# Editing a helical minibinder against a STAS/SEC14 domain

The target is a STAS/SEC14 domain-containing protein from Bacteroidota. Its site is a largely hydrophobic surface formed by helices and their adjoining loops, and the binder is a four-helix protein of 87 residues. All structures and binding effects described here come from prediction, not measurement.

Target sequence: MMYQILDLPPNMIGFKAEWKVTKKDFEEVVIPCVEKHVEKMGQINYMLVLKTSVKNFTFFAWIKDALMGLKHLTKWNRAAIVSDSKLVKFFTMIFSILIPGEFRAFSHSDLKLAITWVSKGILI

Starting binder: MTREEQKKELREALKKAFEAMKEYSEKNGIDIEEKKKKMAEKMTDEGQKKLFNTMMNRIEEEGGDDSVFALFVGILKGIAAVYKKLQ

Folding the sequences together gives this model.
């Protein structure tokens, strides 16, 4: 299940993933919200907080489908993935190499740093 | 599937992802190149080989089983498919 995080800076959009993530979560929650955000802001400043364990390998497949469904490949500006998983951190690095935009992983303890970096581009 | 066949499949998936990214960048111009300037060194044959070895090491750290290989290959194929769809 995915749901939008509230109380974020207005120039970014964030989601939390818990338990099992489905194609409907992306089609009904993420994609509509991101499309509205792009219409307003012209670029994607994104944060994803992963509560699901690494055992849910299908989640990575749904990230791929989200990238395809958004059709805004060149509008990615900054994307933070918040997870304590070494595997998630590794794939975030792969995305940073192969997808336009800046992709960074943050531990859950660094959530505030992730928000600041996504919204302002500052790592302090 | 043998370990050698898995390595070959991973290598080919990585090569195809880089090829798709290069083709997209050439068609869509400067914005991709500017965002990838620091990564351009990694797009060389040596950079690609280094990334392949890094991915193999990560797979072995995760236990090296068939499901971990499939996950890595699937993500790389997905990236390539995104680029091809948007051309």
């Amino acid at each position: 299940m995915m749901y939008q995080i509230l109380d974020l800076p207005p120039n970014m959009i964030g989601f939390k993933a818990e338990w099992k993530v489905t194609k409907k979560d992306f089609e009904e929650v993420v994609i509509p919200c991101v499309e509205k955000h792009v219409e307003k802001m012209g670029q994607i400043n994104y944060m994803l907080v992963l509560k699901t364990s690494v055992k849910n390998f299908t989640f990575f497949a749904w990230i791929k489908d989200a990238l395809m469904g958004l059709k805004h490949l060149t509008k990615w500006n900054r994307a933070a993935i918040v997870s304590d998983s070494k595997l998630v951190k590794f794939f975030t690095m792969i995305f940073s190499i192969l997808i336009p935009g800046e992709f960074r992983a943050f531990s859950h303890s660094d959530l505030k740093l992730a928000i600041t970096w996504v919204s302002k581009g500052i790592l302090i | 599937m043998t370990r050698e066949e898995q390595k070959k499949e991973l290598r080919e998936a990585l090569k195809k992802a880089f090829e798709a990214m290069k083709e997209y960048s050439e068609k869509n111009g400067i914005d991709i190149e500017e965002k990838k300037k620091k990564m351009a060194e990694k797009m060389t044959d040596e950079g690609q080989k280094k990334l392949f070895n890094t991915m193999m090491n990560r797979i072995e750290e995760e236990g090296g089983d068939d499901s971990v290989f499939a996950l890595f290959v699937g993500i790389l194929k997905g990236i390539a498919a995104v680029y091809k769809k948007l051309q």

Each trial edits the current lead, the best design so far, and is compared with it. Edited positions always belong to the binder.

## 1. Positions 35 and 78

The edits are K to M at position 35, in helix 2, and G to Y at position 78, in helix 4. K35 only grazes the target's W76, P100 and G101, and G78 its K64. Predicted affinity is lower. M35 rests on the target's P100 and Y78 on its L67, while binder F18 loses target I97. The added bulk may disturb the existing fit.

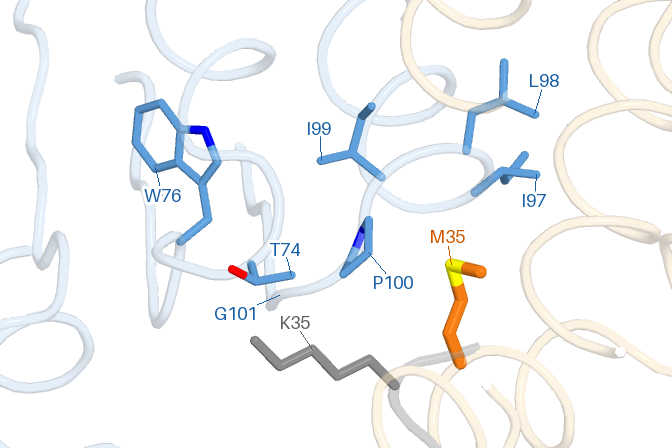
K to M at position 35 near target I97, P100 and G101, with the old side chain gray, the new one orange and target residues blue. These views use one predicted model apiece and draw its polar contacts as dashes; a bond that most other predictions lack is treated as absent in the text.

## 2. Positions 55 and 83

M to Y at position 55 accompanies Y to D at position 83. In helix 3, M55 contacts target F90 and I94. In helix 4, Y83 lies against target L73, L98 and P100 and hydrogen-bonds to the L98 backbone. The pair is predicted to be severely damaging. No reliable pose emerges, plausibly because aspartate brings charge into a nonpolar patch, although Y55 may contribute.

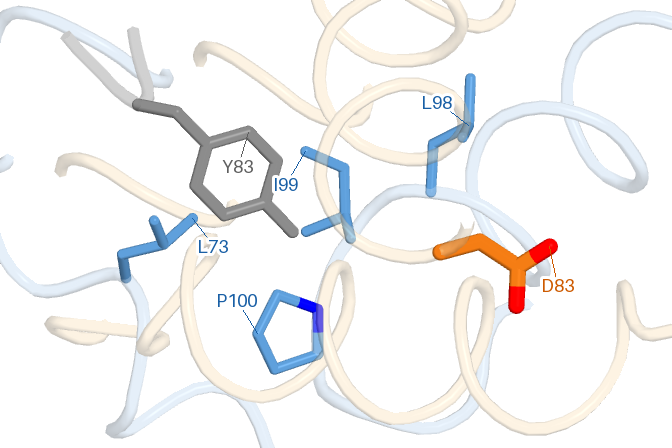
Y to D at position 83, laid onto the earlier pose beside target L73, L98 and P100.

## 3. Positions 48 and 58

Helix 3 receives Q to F at position 48 and R to A at position 58. Q48 has no steady target contact, and R58 leans on the target's F90. This variant greatly outperforms in silico and becomes the current lead.

The pose shifts, with A58 settling against target K86 and L87 and F48 still making no steady contact. Binder K35 now touches target I97 and hydrogen-bonds to the backbone of S96 and I99. Removing a long, positive side chain near the target's K86 may permit a better seating, but neither edit is tested alone.

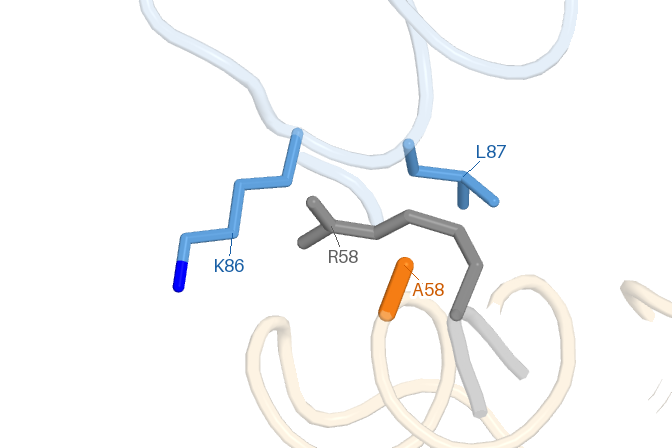
R to A at position 58 beside target K86 and L87, with the old binder laid onto the new pose.

## 4. Positions 72 and 81

In helix 4, F to D at position 72 is paired with A to N at position 81. F72 sits against target F90, F91 and I94, whereas A81 has no steady partner. By the model, the variant is far less likely to bind. D72 contacts only target L87, and N81 gains nothing. Replacing an aromatic ring with a charge in this hydrophobic cluster is the likely cost.

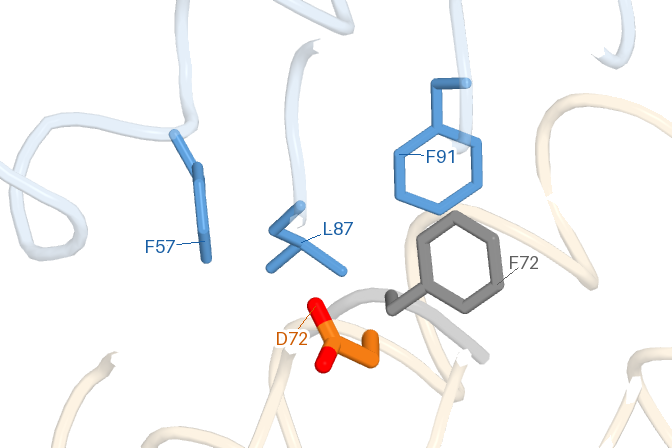
F to D at position 72 near target F57, L87 and F91, with the old binder laid onto the new pose.

## 5. Positions 35 and 51

Here the edits are K to L at position 35 and L to M at position 51. K35 touches target I97 and bonds to the backbone of S96, I99 and G101, while L51, in helix 3, contacts target F90. Predicted affinity is much lower. L35 keeps I97, and M51 moves to I94. Leucine's side chain cannot donate hydrogen bonds, which probably accounts for some of the loss.

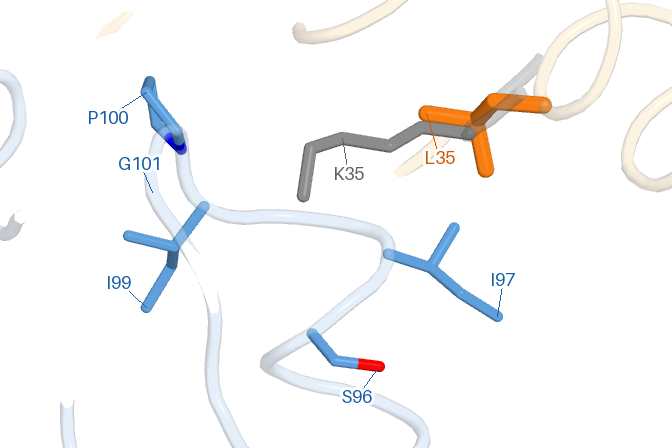
K to L at position 35 beside target S96, I97, I99 and G101.

## 6. Positions 55 and 83

This trial combines M to F at position 55 with Y to L at position 83. M55 touches target F90, and Y83 meets target L73, P100 and the L98 backbone. The edits are predicted to be tolerated, without improving on the current lead. F55 spans target L87, F90 and F91, L83 meets L70, and binder M21 gains target L73, I99 and P100. This nonpolar packing may offset the lost tyrosine hydrogen bond.

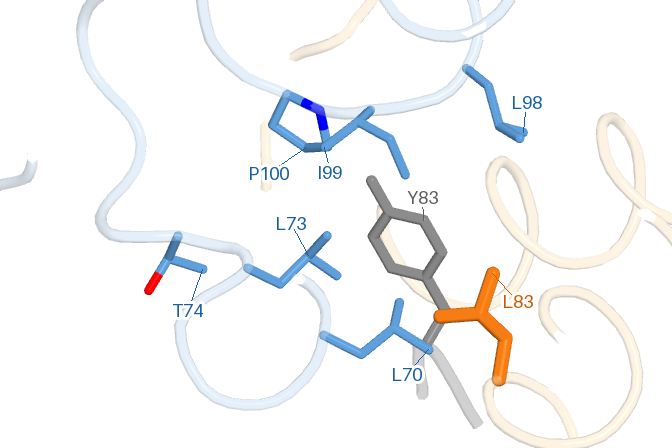
Y to L at position 83 among target L70, L73, L98 and P100.

## 7. Positions 68 and 71

Helix 4 takes V to I at position 68 and L to N at position 71. V68 brushes target L87 and F91, and L71 has no steady contact. Predicted affinity is essentially unchanged, so the current lead stays. I68 reaches the target's F91 and N71 its F59, suggesting some latitude at this end of the helix.

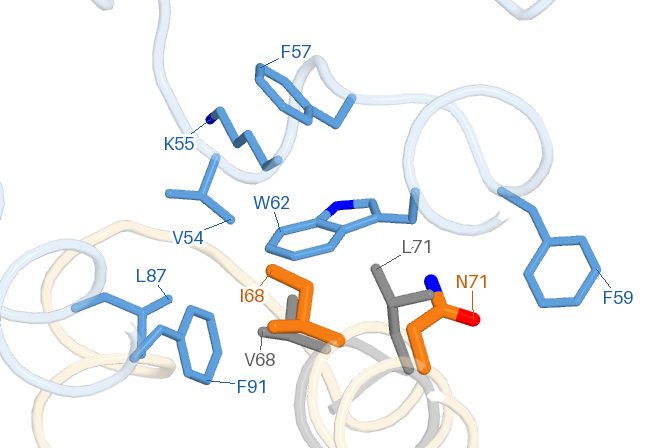
V to I at position 68 and L to N at position 71 near target F59, L87 and F91.

## 8. Positions 35 and 85

K to V at position 35 comes with K to P at position 85. K35 holds its backbone bonds to target S96, I99 and G101, while K85, late in helix 4, has no steady partner. The variant underperforms badly in silico. The pose shifts, V35 touches only target P100, and P85 makes no steady contact. Both lost hydrogen bonds and proline's disruption of a helix could be responsible.

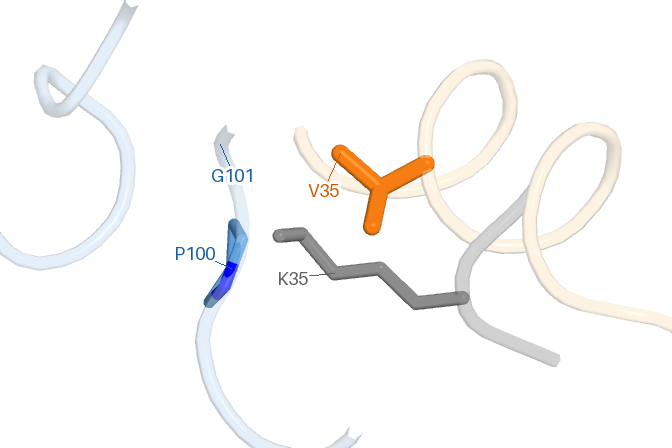
K to V at position 35 beside target P100 and G101, with the old binder laid onto the new pose.

## 9. Positions 17 and 85

The edits are A to D at position 17 and K to L at position 85. A17, in helix 1, lies against the target's L98, and K85 has no steady contact. The combination is predicted to be very harmful. The model finds no dependable pose, perhaps because a carboxylate is poorly accommodated against leucine.

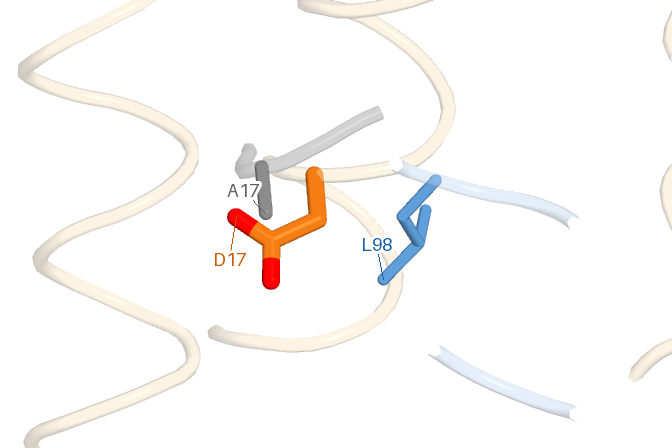
A to D at position 17, shown with target L98.

## 10. Positions 47 and 74

G to A at position 47, in helix 3, joins G to K at position 74, in helix 4. Neither glycine steadily touches the target. The pair is predicted to be harmless but no better, and is not kept. A47 stays clear and K74 just skims the target's K64, consistent with peripheral positions.

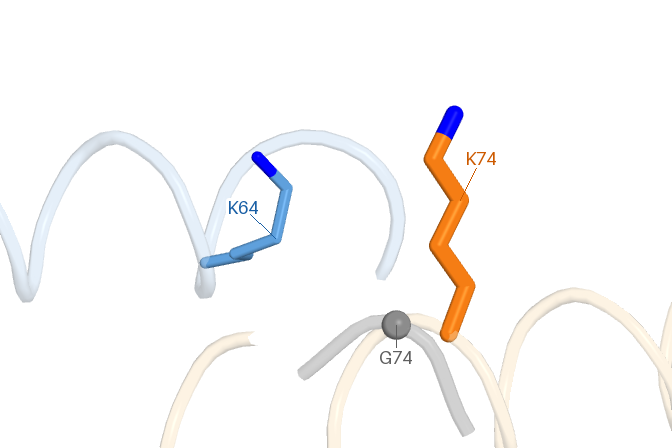
G to K at position 74 near target K64.

## 11. Positions 35 and 55

K to F at position 35 is tried with M to L at position 55. K35 bonds to the target backbone at S96, I99 and G101, and M55 touches target F90. Binding becomes much less likely, by the model. In a shifted pose, F35 lies on target I99 and P100, and L55 on I94. The ring's packing apparently cannot replace the hydrogen bonds, though L55 may share the blame.

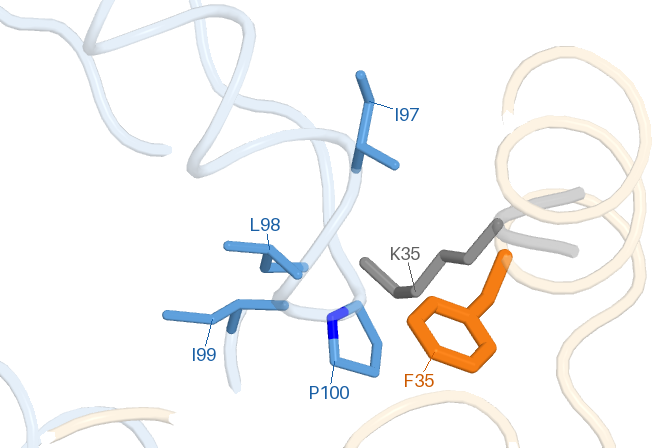
K to F at position 35 near target I97, I99 and P100, with the old binder laid onto the new pose.

## 12. Positions 35 and 54

The edits are K to R at position 35 and T to E at position 54. K35 touches target I97 and the backbone of S96, I99 and G101, while T54, in helix 3, contacts target F90. The pair is predicted to be advantageous and is carried forward. R35 preserves the lysine's contacts, and E54 has no steady partner. The contacts do not explain the gain, although arginine may suit a cluster of backbone carbonyls and glutamate generally favors helices more than threonine does.

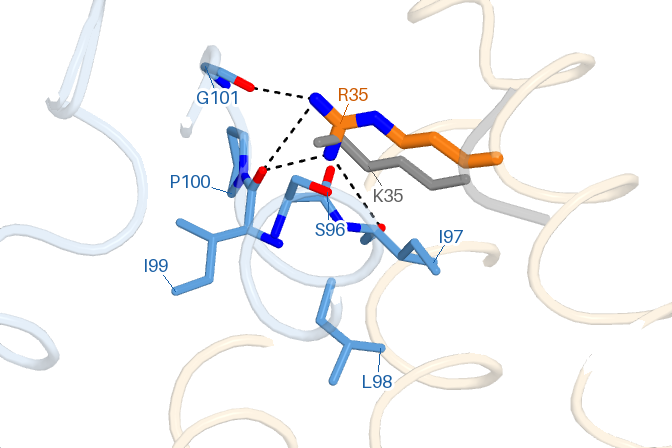
K to R at position 35 beside target S96, I97, I99 and G101.

## 13. Positions 35 and 62

R to P at position 35 accompanies E to G at position 62. R35 makes the backbone bonds just described. E62, in helix 3, hydrogen-bonds to target S53 and S85 and touches V54 and L87. The variant underperforms the current lead in silico. P35 retains only target I97, and G62 has no steady contact. Each edit removes hydrogen bonds and may weaken a helix.

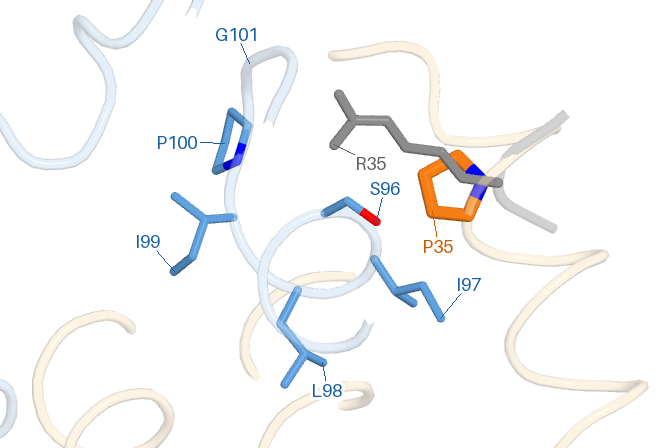
R to P at position 35 beside target S96, I97, I99 and G101.

## 14. Positions 35 and 71

This trial pairs R to F at position 35 with L to R at position 71. R35 bonds to the backbone of target S96, I99 and G101, and L71 now contacts target W62. Predicted affinity is sharply lower. F35 touches target S96, I97 and P100 without hydrogen bonding, and R71 meets F57. Binder F72 and I75 lose target F95 and A66, respectively, so both regions may suffer.

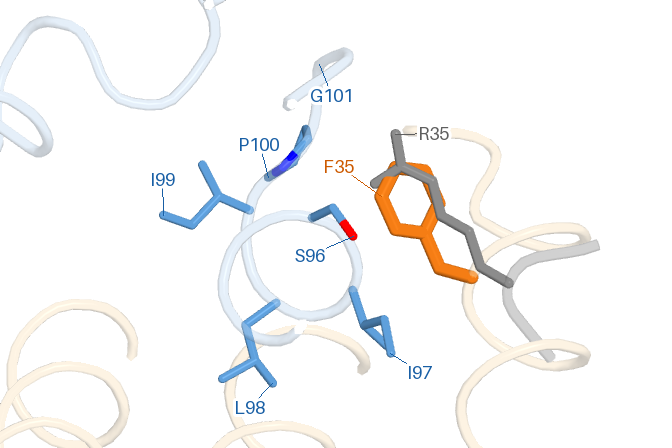
R to F at position 35 beside target S96, I97 and P100.

## 15. Positions 17 and 51

A to F at position 17 is combined with L to Y at position 51. A17 contacts the target's L98, and L51 its F90. The edits are predicted to be highly damaging. F17 keeps L98 and Y51 reaches both F90 and I94, but binder F18 loses target I97 and binder A58 loses target K86. The larger rings may wedge their neighbors away.

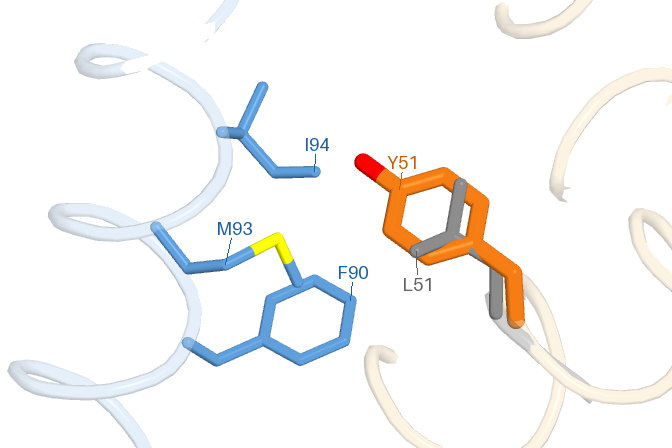
L to Y at position 51 near target F90, M93 and I94.

## 16. Positions 22 and 64

The edits are K to E at position 22, in helix 1, and G to L at position 64, in the loop before helix 4. Neither original residue has a steady target contact. Predicted affinity is higher, and the variant becomes the current lead. L64 rests against the target's K55, while E22 still has no steady partner. Leucine may extend the interface along the lysine's nonpolar stem, although an indirect effect of the charge reversal remains possible.

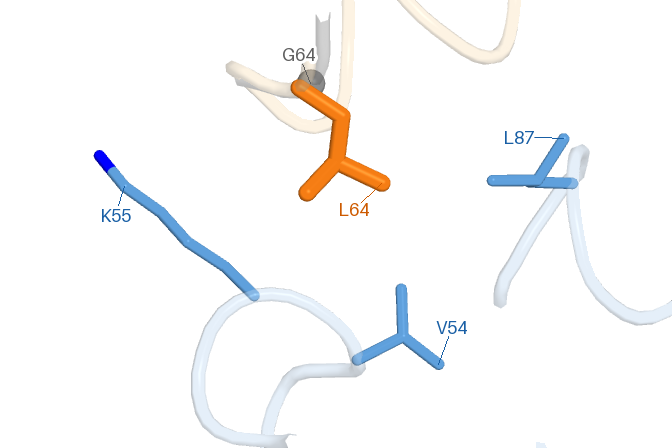
G to L at position 64 near target V54, K55 and L87.

## The resulting design

The best design carries the edits of trials 3, 12 and 16. It far outperforms the starting binder in silico, and its interface is predicted with confidence.

Final binder: MTREEQKKELREALKKAFEAMEEYSEKNGIDIEERKKKMAEKMTDEGFKKLFNEMMNAIEEEGLDDSVFALFVGILKGIAAVYKKLQ

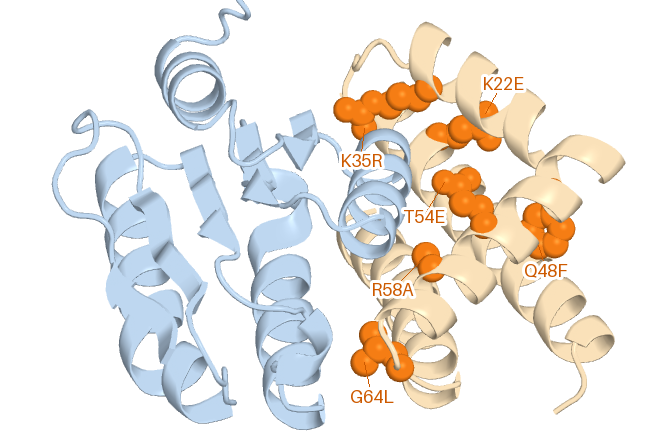
The final complex, with the target pale blue, the binder pale orange and side chains that differ from the start as orange spheres.

## What the predictions favor

Because the edits come in pairs, preferences at single positions remain inferences. The predictions favor a nonpolar core, with binder F72 against target F90, F91, I94 and F95, supported by L51, M55, V68, I75 and I79. Binder A17 and F18 cover target L98. Y83 meets target L73 and P100, though leucine is tolerated there alongside F55.

Around this core, position 35 favors a long, positive hydrogen-bond donor, arginine or lysine, facing the target backbone near I99 and G101. Every nonpolar replacement there belongs to a variant with lower predicted affinity. At the other end, the favored arrangement has a small residue at 58, E61 forming a salt bridge with target K86, E62 bonding to target S85, and L64 against target K55.

The predictions argue against aspartate at 17, 72 or 83, against bulky rings at 17 and 51 together, and against proline within the helices.